User: The target is bacterial ribose 5-phosphate isomerase B: MGRVLIGNDHGAVELKQRIVRHLEKRGFTVVNRGVNSDDAVDYPDIAQDVCEEFLAARHAEEDSFDFAILACGTGIGVSISANKIHGIRCALPQNIFSARMAREHNDVNVLAFGGRVEYAEPVEAMLDAYIDSRPEGGRHANRVRKIMELEE

The starting nanobody, numbered sequentially along its chain, is: DVQLVESGGGLVQPGGSLRLSCAASGFTLSKHYSGWFRQAPGKEREFIGGITSRSGTTYYAVSVKGRFTISRDNSKNTLYLQMNSLRPEDTAVYYCAALKRVSGLDEKGYDYWGQGTLVTVSS

The two are predicted to dock like this:
Amino acid sequence: MGRVLIGNDHGAVELKQRIVRHLEKRGFTVVNRGVNSDDAVDYPDIAQDVCEEFLAARHAEEDSFDFAILACGTGIGVSISANKIHGIRCALPQNIFSARMAREHNDVNVLAFGGRVEYAEPVEAMLDAYIDSRPEGGRHANRVRKIMELEE
Amino acid sequence: DVQLVESGGGLVQPGGSLRLSCAASGFTLSKHYSGWFRQAPGKEREFIGGITSRSGTTYYAVSVKGRFTISRDNSKNTLYLQMNSLRPEDTAVYYCAALKRVSGLDEKGYDYWGQGTLVTVSS
């Protein structure tokens, strides 16, 4: 039943394929808006496309995505790009703990990963930690509200 | 300098069709998320649907999905709303809107608005 939107630049084609396979095995429908070849693309354009569609689908309510994923060589560029887009909270998790905290504490709606990064824990396990977690309320919800207020 | 101008509204019978146009000037429409809203008398402005800037992917509110189609002609810098199978409850002033930058996509997030065109669906 869940839907996930994913985009990548040429630096993360193989990582995106791994992520898609894993999410499909978990029962998600995955919508791919990234590239499937080594042809160079500008990762800020990919981040804009994915984040724009994520927000547009949320507005429609019947085609919404549970979350989105962006991947580039390191993940850093797409994370910076995504976080300049109002309504987006993008995390760049490095391990299972940070992936879990991204959901629990920060109610993250976009995850960023790097295709050239050697992670200490598999990206699939980080995804599972994020997916299997839920946002915490209380003081964390208040801080998320303050984060969003910085956009004005 | 920046304008959105809607046209094509009018009186139509239930079950009929209309095509609305939204001509943009002062900016390149395809570089912005854009879409349509409507406001019936005494009601809040309602999102109808939108089209993404680069990919041209469309999204629709449940109330109009399957009946309305959004399209964009980049050579004419114009957004369209094709409305089919119209019902009396579709009677409203229809507005086009565009974002200067990607944001939350509710009406408060849109930076540019047209003045509206009236559509009346009545026998």

Advisor: All structures and outcomes here are computed predictions, untested by experiment.

User: Binder Ser103, in CDR3, rests against target His86. What does Ser103Thr do?

Advisor: It is predicted to be harmless but no help, so the starting design remains the incumbent. Threonine also meets target His86, and its extra methyl group apparently adds little.

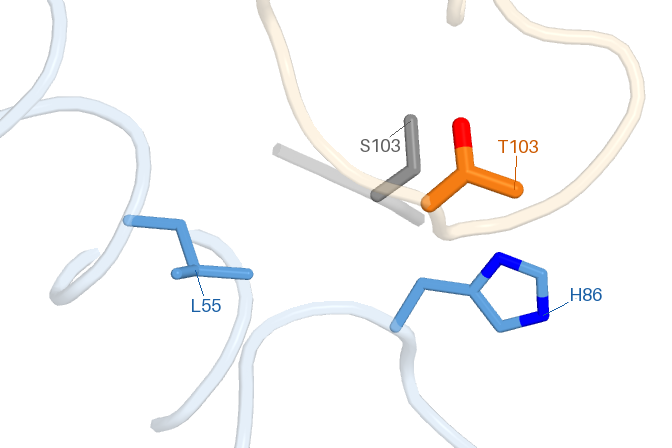
Ser103Thr is shown near target Leu55 and His86, with the old side chain gray, the new one orange and target residues blue. Here and below, any dashes link polar atoms that lie close in one sampled model; the text follows the consensus of the predictions, so the two can differ.

User: Binder Ser53, in CDR2, hydrogen-bonds to target Glu52 through both backbone and side chain. How about Ser53Lys?

Advisor: This mutation is predicted to weaken binding and is dropped. No reliable pose emerges, but lysine may be too long to replace serine's close hydrogen bond, despite its complementary charge.

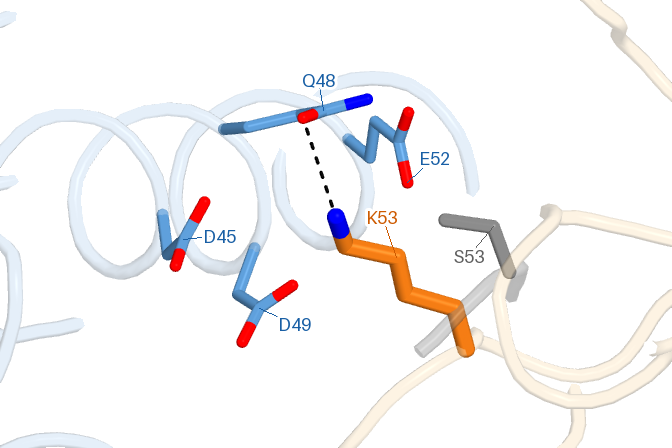
Ser53Lys is shown with target Asp45, Gln48, Asp49 and Glu52.

User: Binder Arg54, in CDR2, forms salt bridges with target Asp45 and Asp49 and touches Gln48, while binder Arg101, in CDR3, has no consistent contact. What about Arg54Lys with Arg101Thr?

Advisor: The pair is expected to reduce affinity, so the incumbent stays. The binder's placement is uncertain. Lysine may span the two aspartates less well, though either mutation could be responsible.

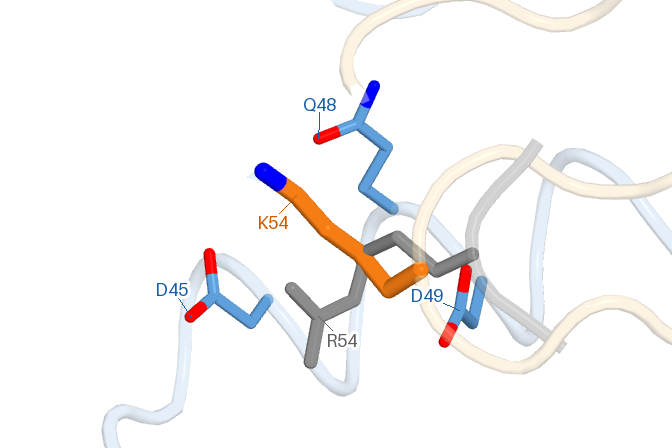
Arg54Lys is shown with target Asp45, Gln48 and Asp49.

User: Back at the serine bonded to target Glu52, what does Ser53Asn do?

Advisor: This design is predicted to bind far worse and is set aside. Its pose is unresolved. Asparagine can form hydrogen bonds too, which suggests that serine's small size or geometry matters.

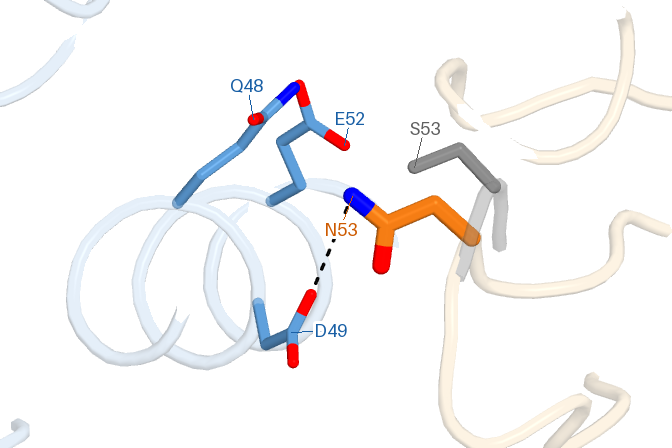
Ser53Asn is shown with target Gln48, Asp49 and Glu52.

User: In CDR3, Gly104 grazes target His86, while Leu105 lies against target Leu55, Ala56 and His59, with a backbone hydrogen bond to His59. What about Gly104Asn with Leu105Gly?

Advisor: Together they are predicted to be harmful, and neither is kept. There is no dependable pose. Losing leucine's hydrophobic packing is a plausible cause, but the asparagine may contribute.

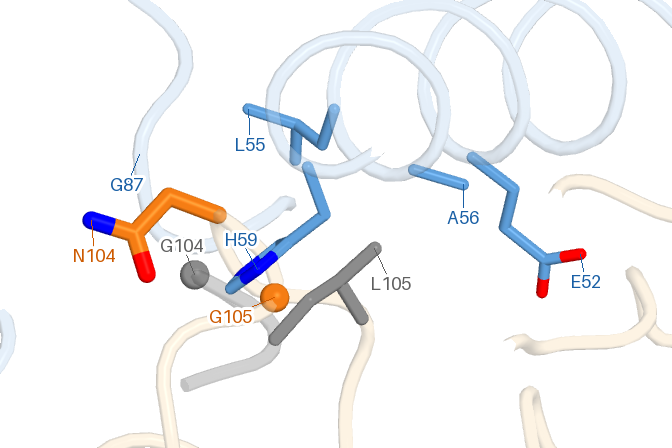
Leu105Gly and Gly104Asn are shown with target Glu52, Leu55, Ala56 and His59.

User: What if that leucine, on the same target patch, becomes aromatic with Leu105Phe?

Advisor: That is expected to enhance affinity, and this design becomes the incumbent. Phe105 contacts target Leu55 and His59, though the Ala56 contact and backbone hydrogen bond are absent here. A broad ring may cover this patch better. In the binder's framework, Phe47 gains contact with target Ala60, and Lys65 forms a salt bridge with target Glu62.

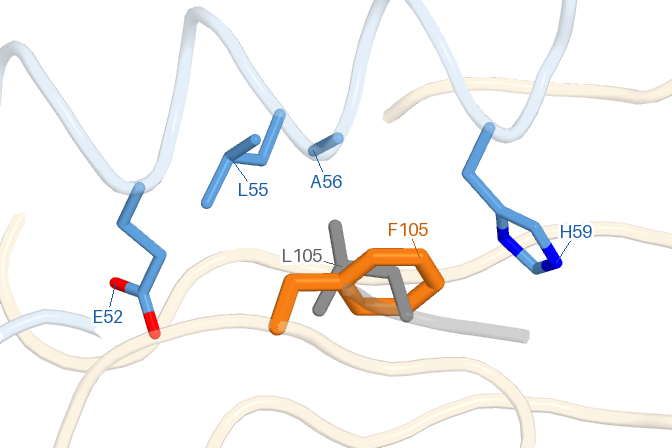
Leu105Phe is shown with target Glu52, Leu55, Ala56 and His59.

User: Binder Thr52, in CDR2, touches target Glu52, and Phe105 sits on target Leu55 and His59. How does Thr52Asn with Phe105Tyr fare?

Advisor: It is expected to be a much weaker binder, so the incumbent holds. The complex cannot be modelled with confidence. Burying tyrosine's hydroxyl or losing threonine's methyl could be costly, but the two effects cannot be separated.

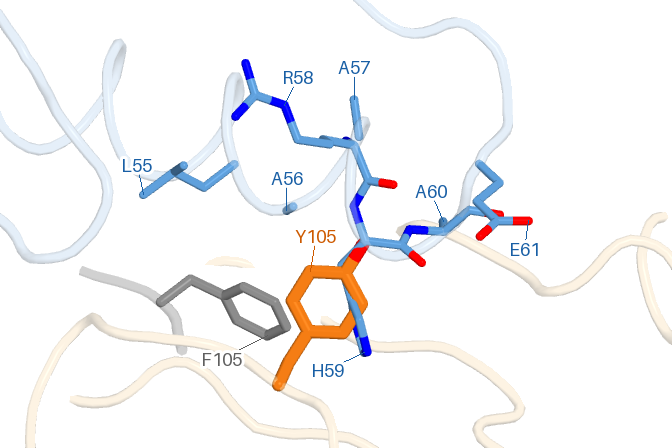
Phe105Tyr is laid onto the earlier design's pose, near target Leu55, Ala56 and His59.

User: In this incumbent, Ser53 hydrogen-bonds to target Gln48 as well as Glu52. What does Ser53Lys do here?

Advisor: It is predicted to weaken binding greatly and is dropped again. With no trustworthy pose, the reason is an inference: this position seems to need a small polar side chain.

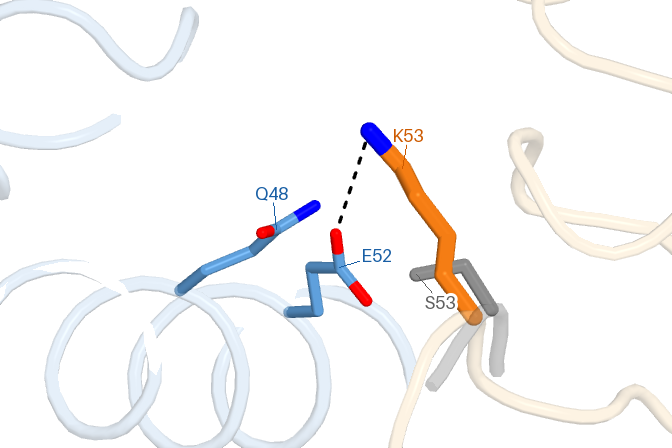
Ser53Lys is shown with target Gln48 and Glu52.

User: Binder Gly104 now just brushes target Ile85. What about Gly104His?

Advisor: The mutation is predicted to be helpful and joins Phe105 in the incumbent. His104 has no stable target contact, so direct interactions do not explain the gain. It may act through loop shape: binder Val102 gains contact with target Glu52, binder Thr52 shifts from target Glu52 to Glu53, and binder Thr57 hydrogen-bonds to target Arg33.

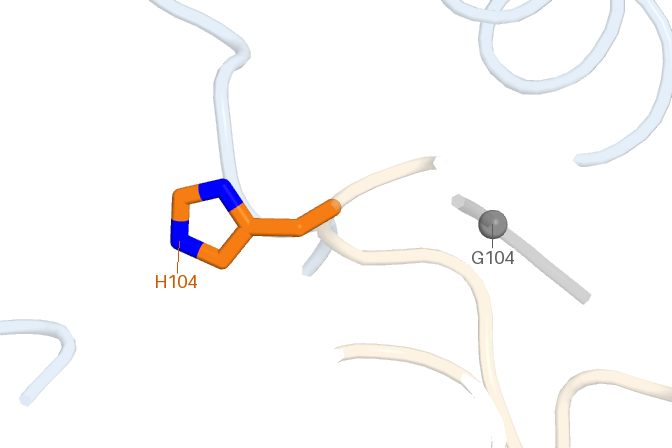
Gly104His is shown with the old binder laid onto the new pose and no target residue close enough to draw.

User: In CDR2, Ser55 lightly touches target Arg33 and Glu53, while Thr57 bonds to that arginine and leans on that glutamate. What about Ser55Thr with Thr57Val?

Advisor: The pair is predicted to strengthen binding, and both mutations enter the incumbent. Thr55 packs against target Asp49, while Val57 keeps the contact with target Glu53 without the hydrogen bond to Arg33. Compact, branched side chains may fit this helix more snugly, though neither mutation can be credited alone.

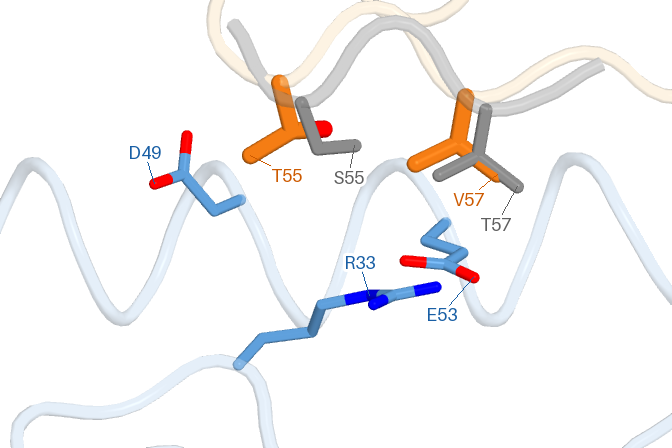
Thr57Val and Ser55Thr are shown with target Arg33, Asp49 and Glu53.

User: Binder Arg54 still pairs with target Asp45 and Asp49. What happens with Arg54Ser?

Advisor: It is expected to reduce affinity sharply, so arginine stays. Serine hydrogen-bonds to target Asp49, which probably cannot make up for two lost salt bridges.

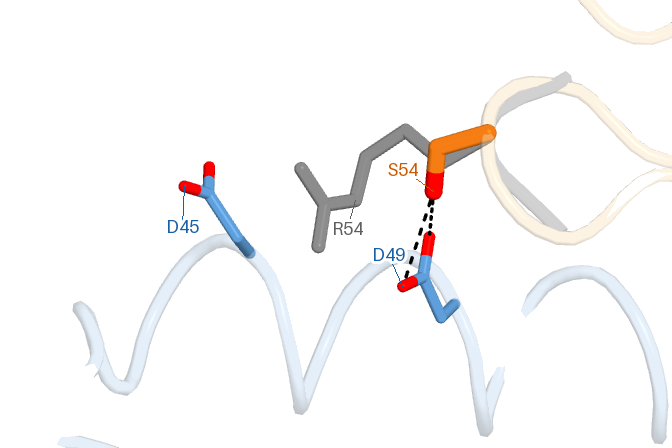
Arg54Ser is shown with target Asp45 and Asp49.

User: Binder Tyr33, in CDR1, lies against target Glu52 and Ala56. And Tyr33Ala?

Advisor: This design is predicted to bind far worse and is discarded. Alanine touches target Glu52 but not Ala56, and binder Phe105 loses contact with target His59. Removing the ring likely leaves a gap in the packing.

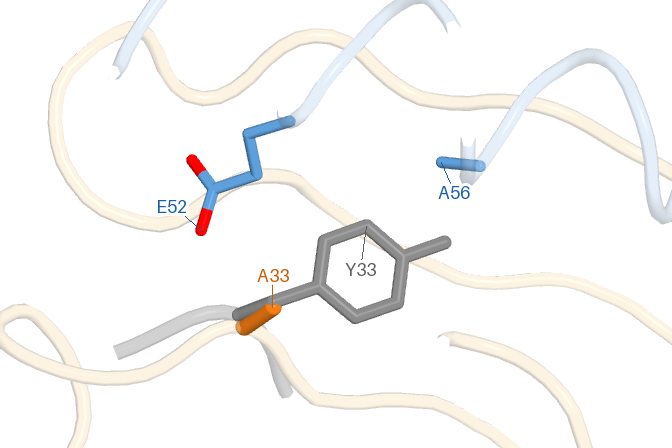
Tyr33Ala is shown with target Glu52 and Ala56.

User: Binder Arg54 bridges target Asp45 and Asp49, and Thr55 touches the latter. What about Arg54Lys with Thr55Asp?

Advisor: The combination is predicted to be very harmful, leaving the incumbent unchanged. Lys54 pairs only with target Asp49, and Asp55 merely skims target Arg33. A lost salt bridge and a new negative charge near an acidic surface could both contribute.

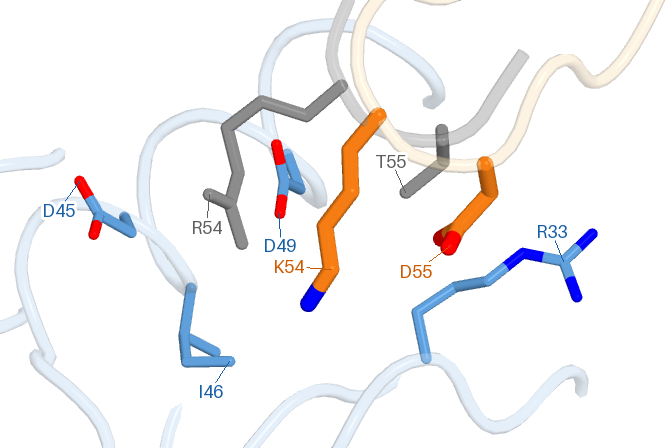
Arg54Lys and Thr55Asp are shown with target Arg33, Asp45, Ile46 and Asp49.

User: And Arg54Lys alone, facing those same two aspartates?

Advisor: It too is expected to be a much weaker binder and is not kept. Lysine touches target Asp49 but forms a salt bridge only with Asp45. Charge alone seems insufficient, since arginine's forked guanidinium group can engage both at once.

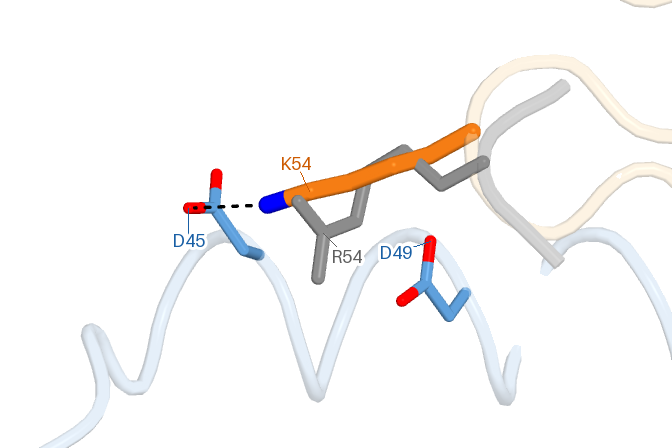
Arg54Lys is shown with target Asp45 and Asp49.

User: Binder Tyr33 covers target Glu52 and Ala56. Binder Tyr59, in CDR2, hydrogen-bonds to target Glu53 and packs against it, Ala57 and Glu62. What about Tyr33Asn with Tyr59Asn?

Advisor: These mutations are predicted to weaken binding severely, so both tyrosines stay. No clear pose results. Losing two rings probably removes much of the packing, although Tyr59's own share is unknown.

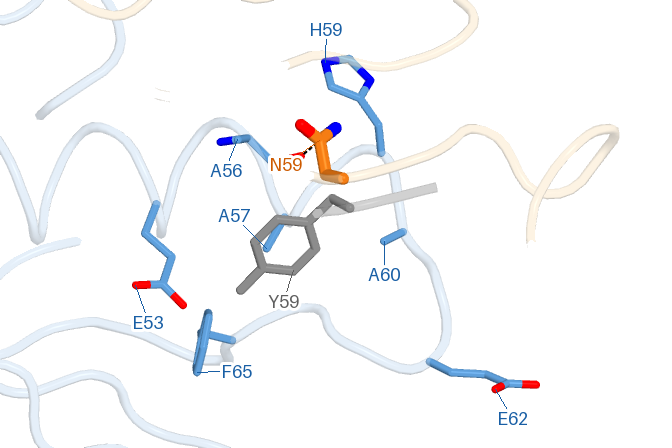
Tyr59Asn is shown with target residues including Glu53, Ala57 and Glu62.

User: With binder Tyr33 on target Glu52 and Ala56, and Ser103 on target His86, what does Tyr33His with Ser103Leu do?

Advisor: The design is predicted to bind worse, and the incumbent stands. His33 hydrogen-bonds to target Glu52 but misses Ala56, and Leu103 contacts target Glu52 instead of His86. Binder Thr52 and Tyr59 both lose target Glu53, so the rearrangement may cost more than the new bond provides.

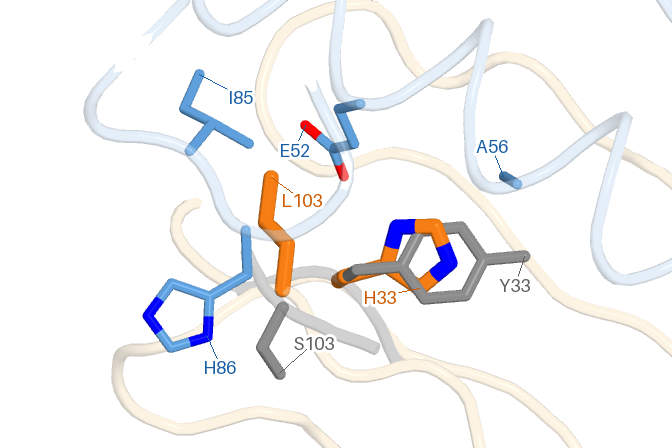
Tyr33His and Ser103Leu are shown with target Glu52, Ala56, Ile85 and His86.

User: Binder Val102, in CDR3, contacts target Glu52 and Ile85. What about Val102His?

Advisor: Predicted affinity is about the same, so valine stays. His102 touches target Gln48 and Ile85 and makes a backbone hydrogen bond with His86. Losses may offset this, as binder Ser103 leaves target His86 and binder Phe105 loses a backbone bond to target His59.

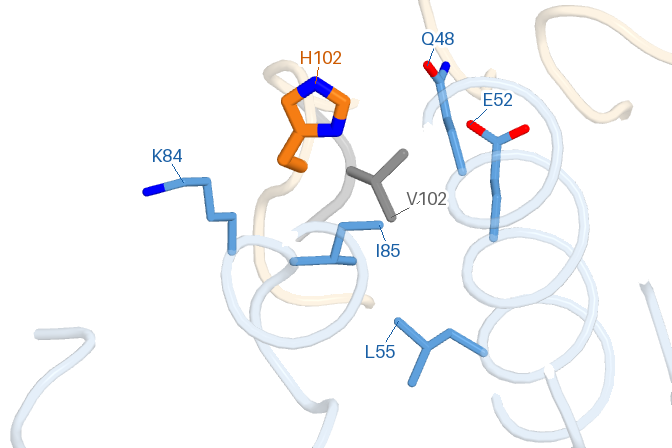
Val102His is shown with target Gln48, Glu52, Leu55, Lys84 and Ile85.

User: Which design is best overall?

Advisor: The incumbent carrying Ser55Thr, Thr57Val, Gly104His and Leu105Phe has a confidently modelled interface and is predicted to bind far better than the start: DVQLVESGGGLVQPGGSLRLSCAASGFTLSKHYSGWFRQAPGKEREFIGGITSRTGVTYYAVSVKGRFTISRDNSKNTLYLQMNSLRPEDTAVYYCAALKRVSHFDEKGYDYWGQGTLVTVSS

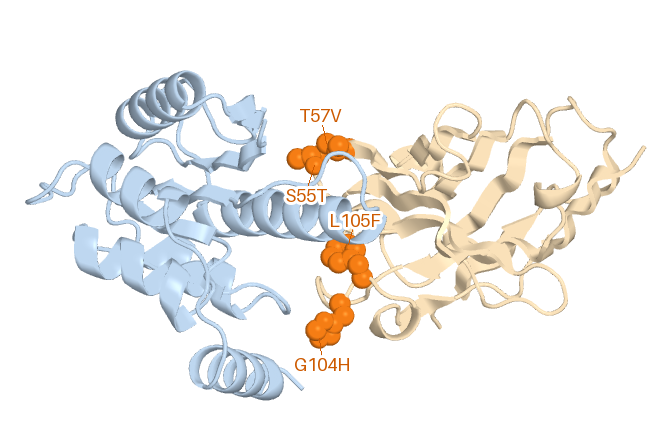
The final complex shows the target in pale blue, the binder in pale orange and side chains that differ from the start as orange spheres.

User: What does this target want from a binder?

Advisor: The predictions favor a binder matched to an acidic helix. That means arginine at binder position 54 to span target Asp45 and Asp49, and a small serine at 53 to hydrogen-bond with target Glu52. Binder Thr55 and Val57 are favored as a pair, against target Asp49 and Glu53.

Further along the helix, they favor aromatic rings: binder Tyr33 over target Glu52 and Ala56, Phe105 over target Leu55, Ala56 and His59, and probably Tyr59 at target Glu53. Histidine at binder position 104 seems to help indirectly, while 102 tolerates histidine and 103 threonine.

The predictions argue against lysine or serine at binder position 54, larger side chains at 53 and shrinking Tyr33. Less certainly, because they appear only alongside other mutations, aspartate at 55 and glycine or tyrosine at 105 are also worth avoiding.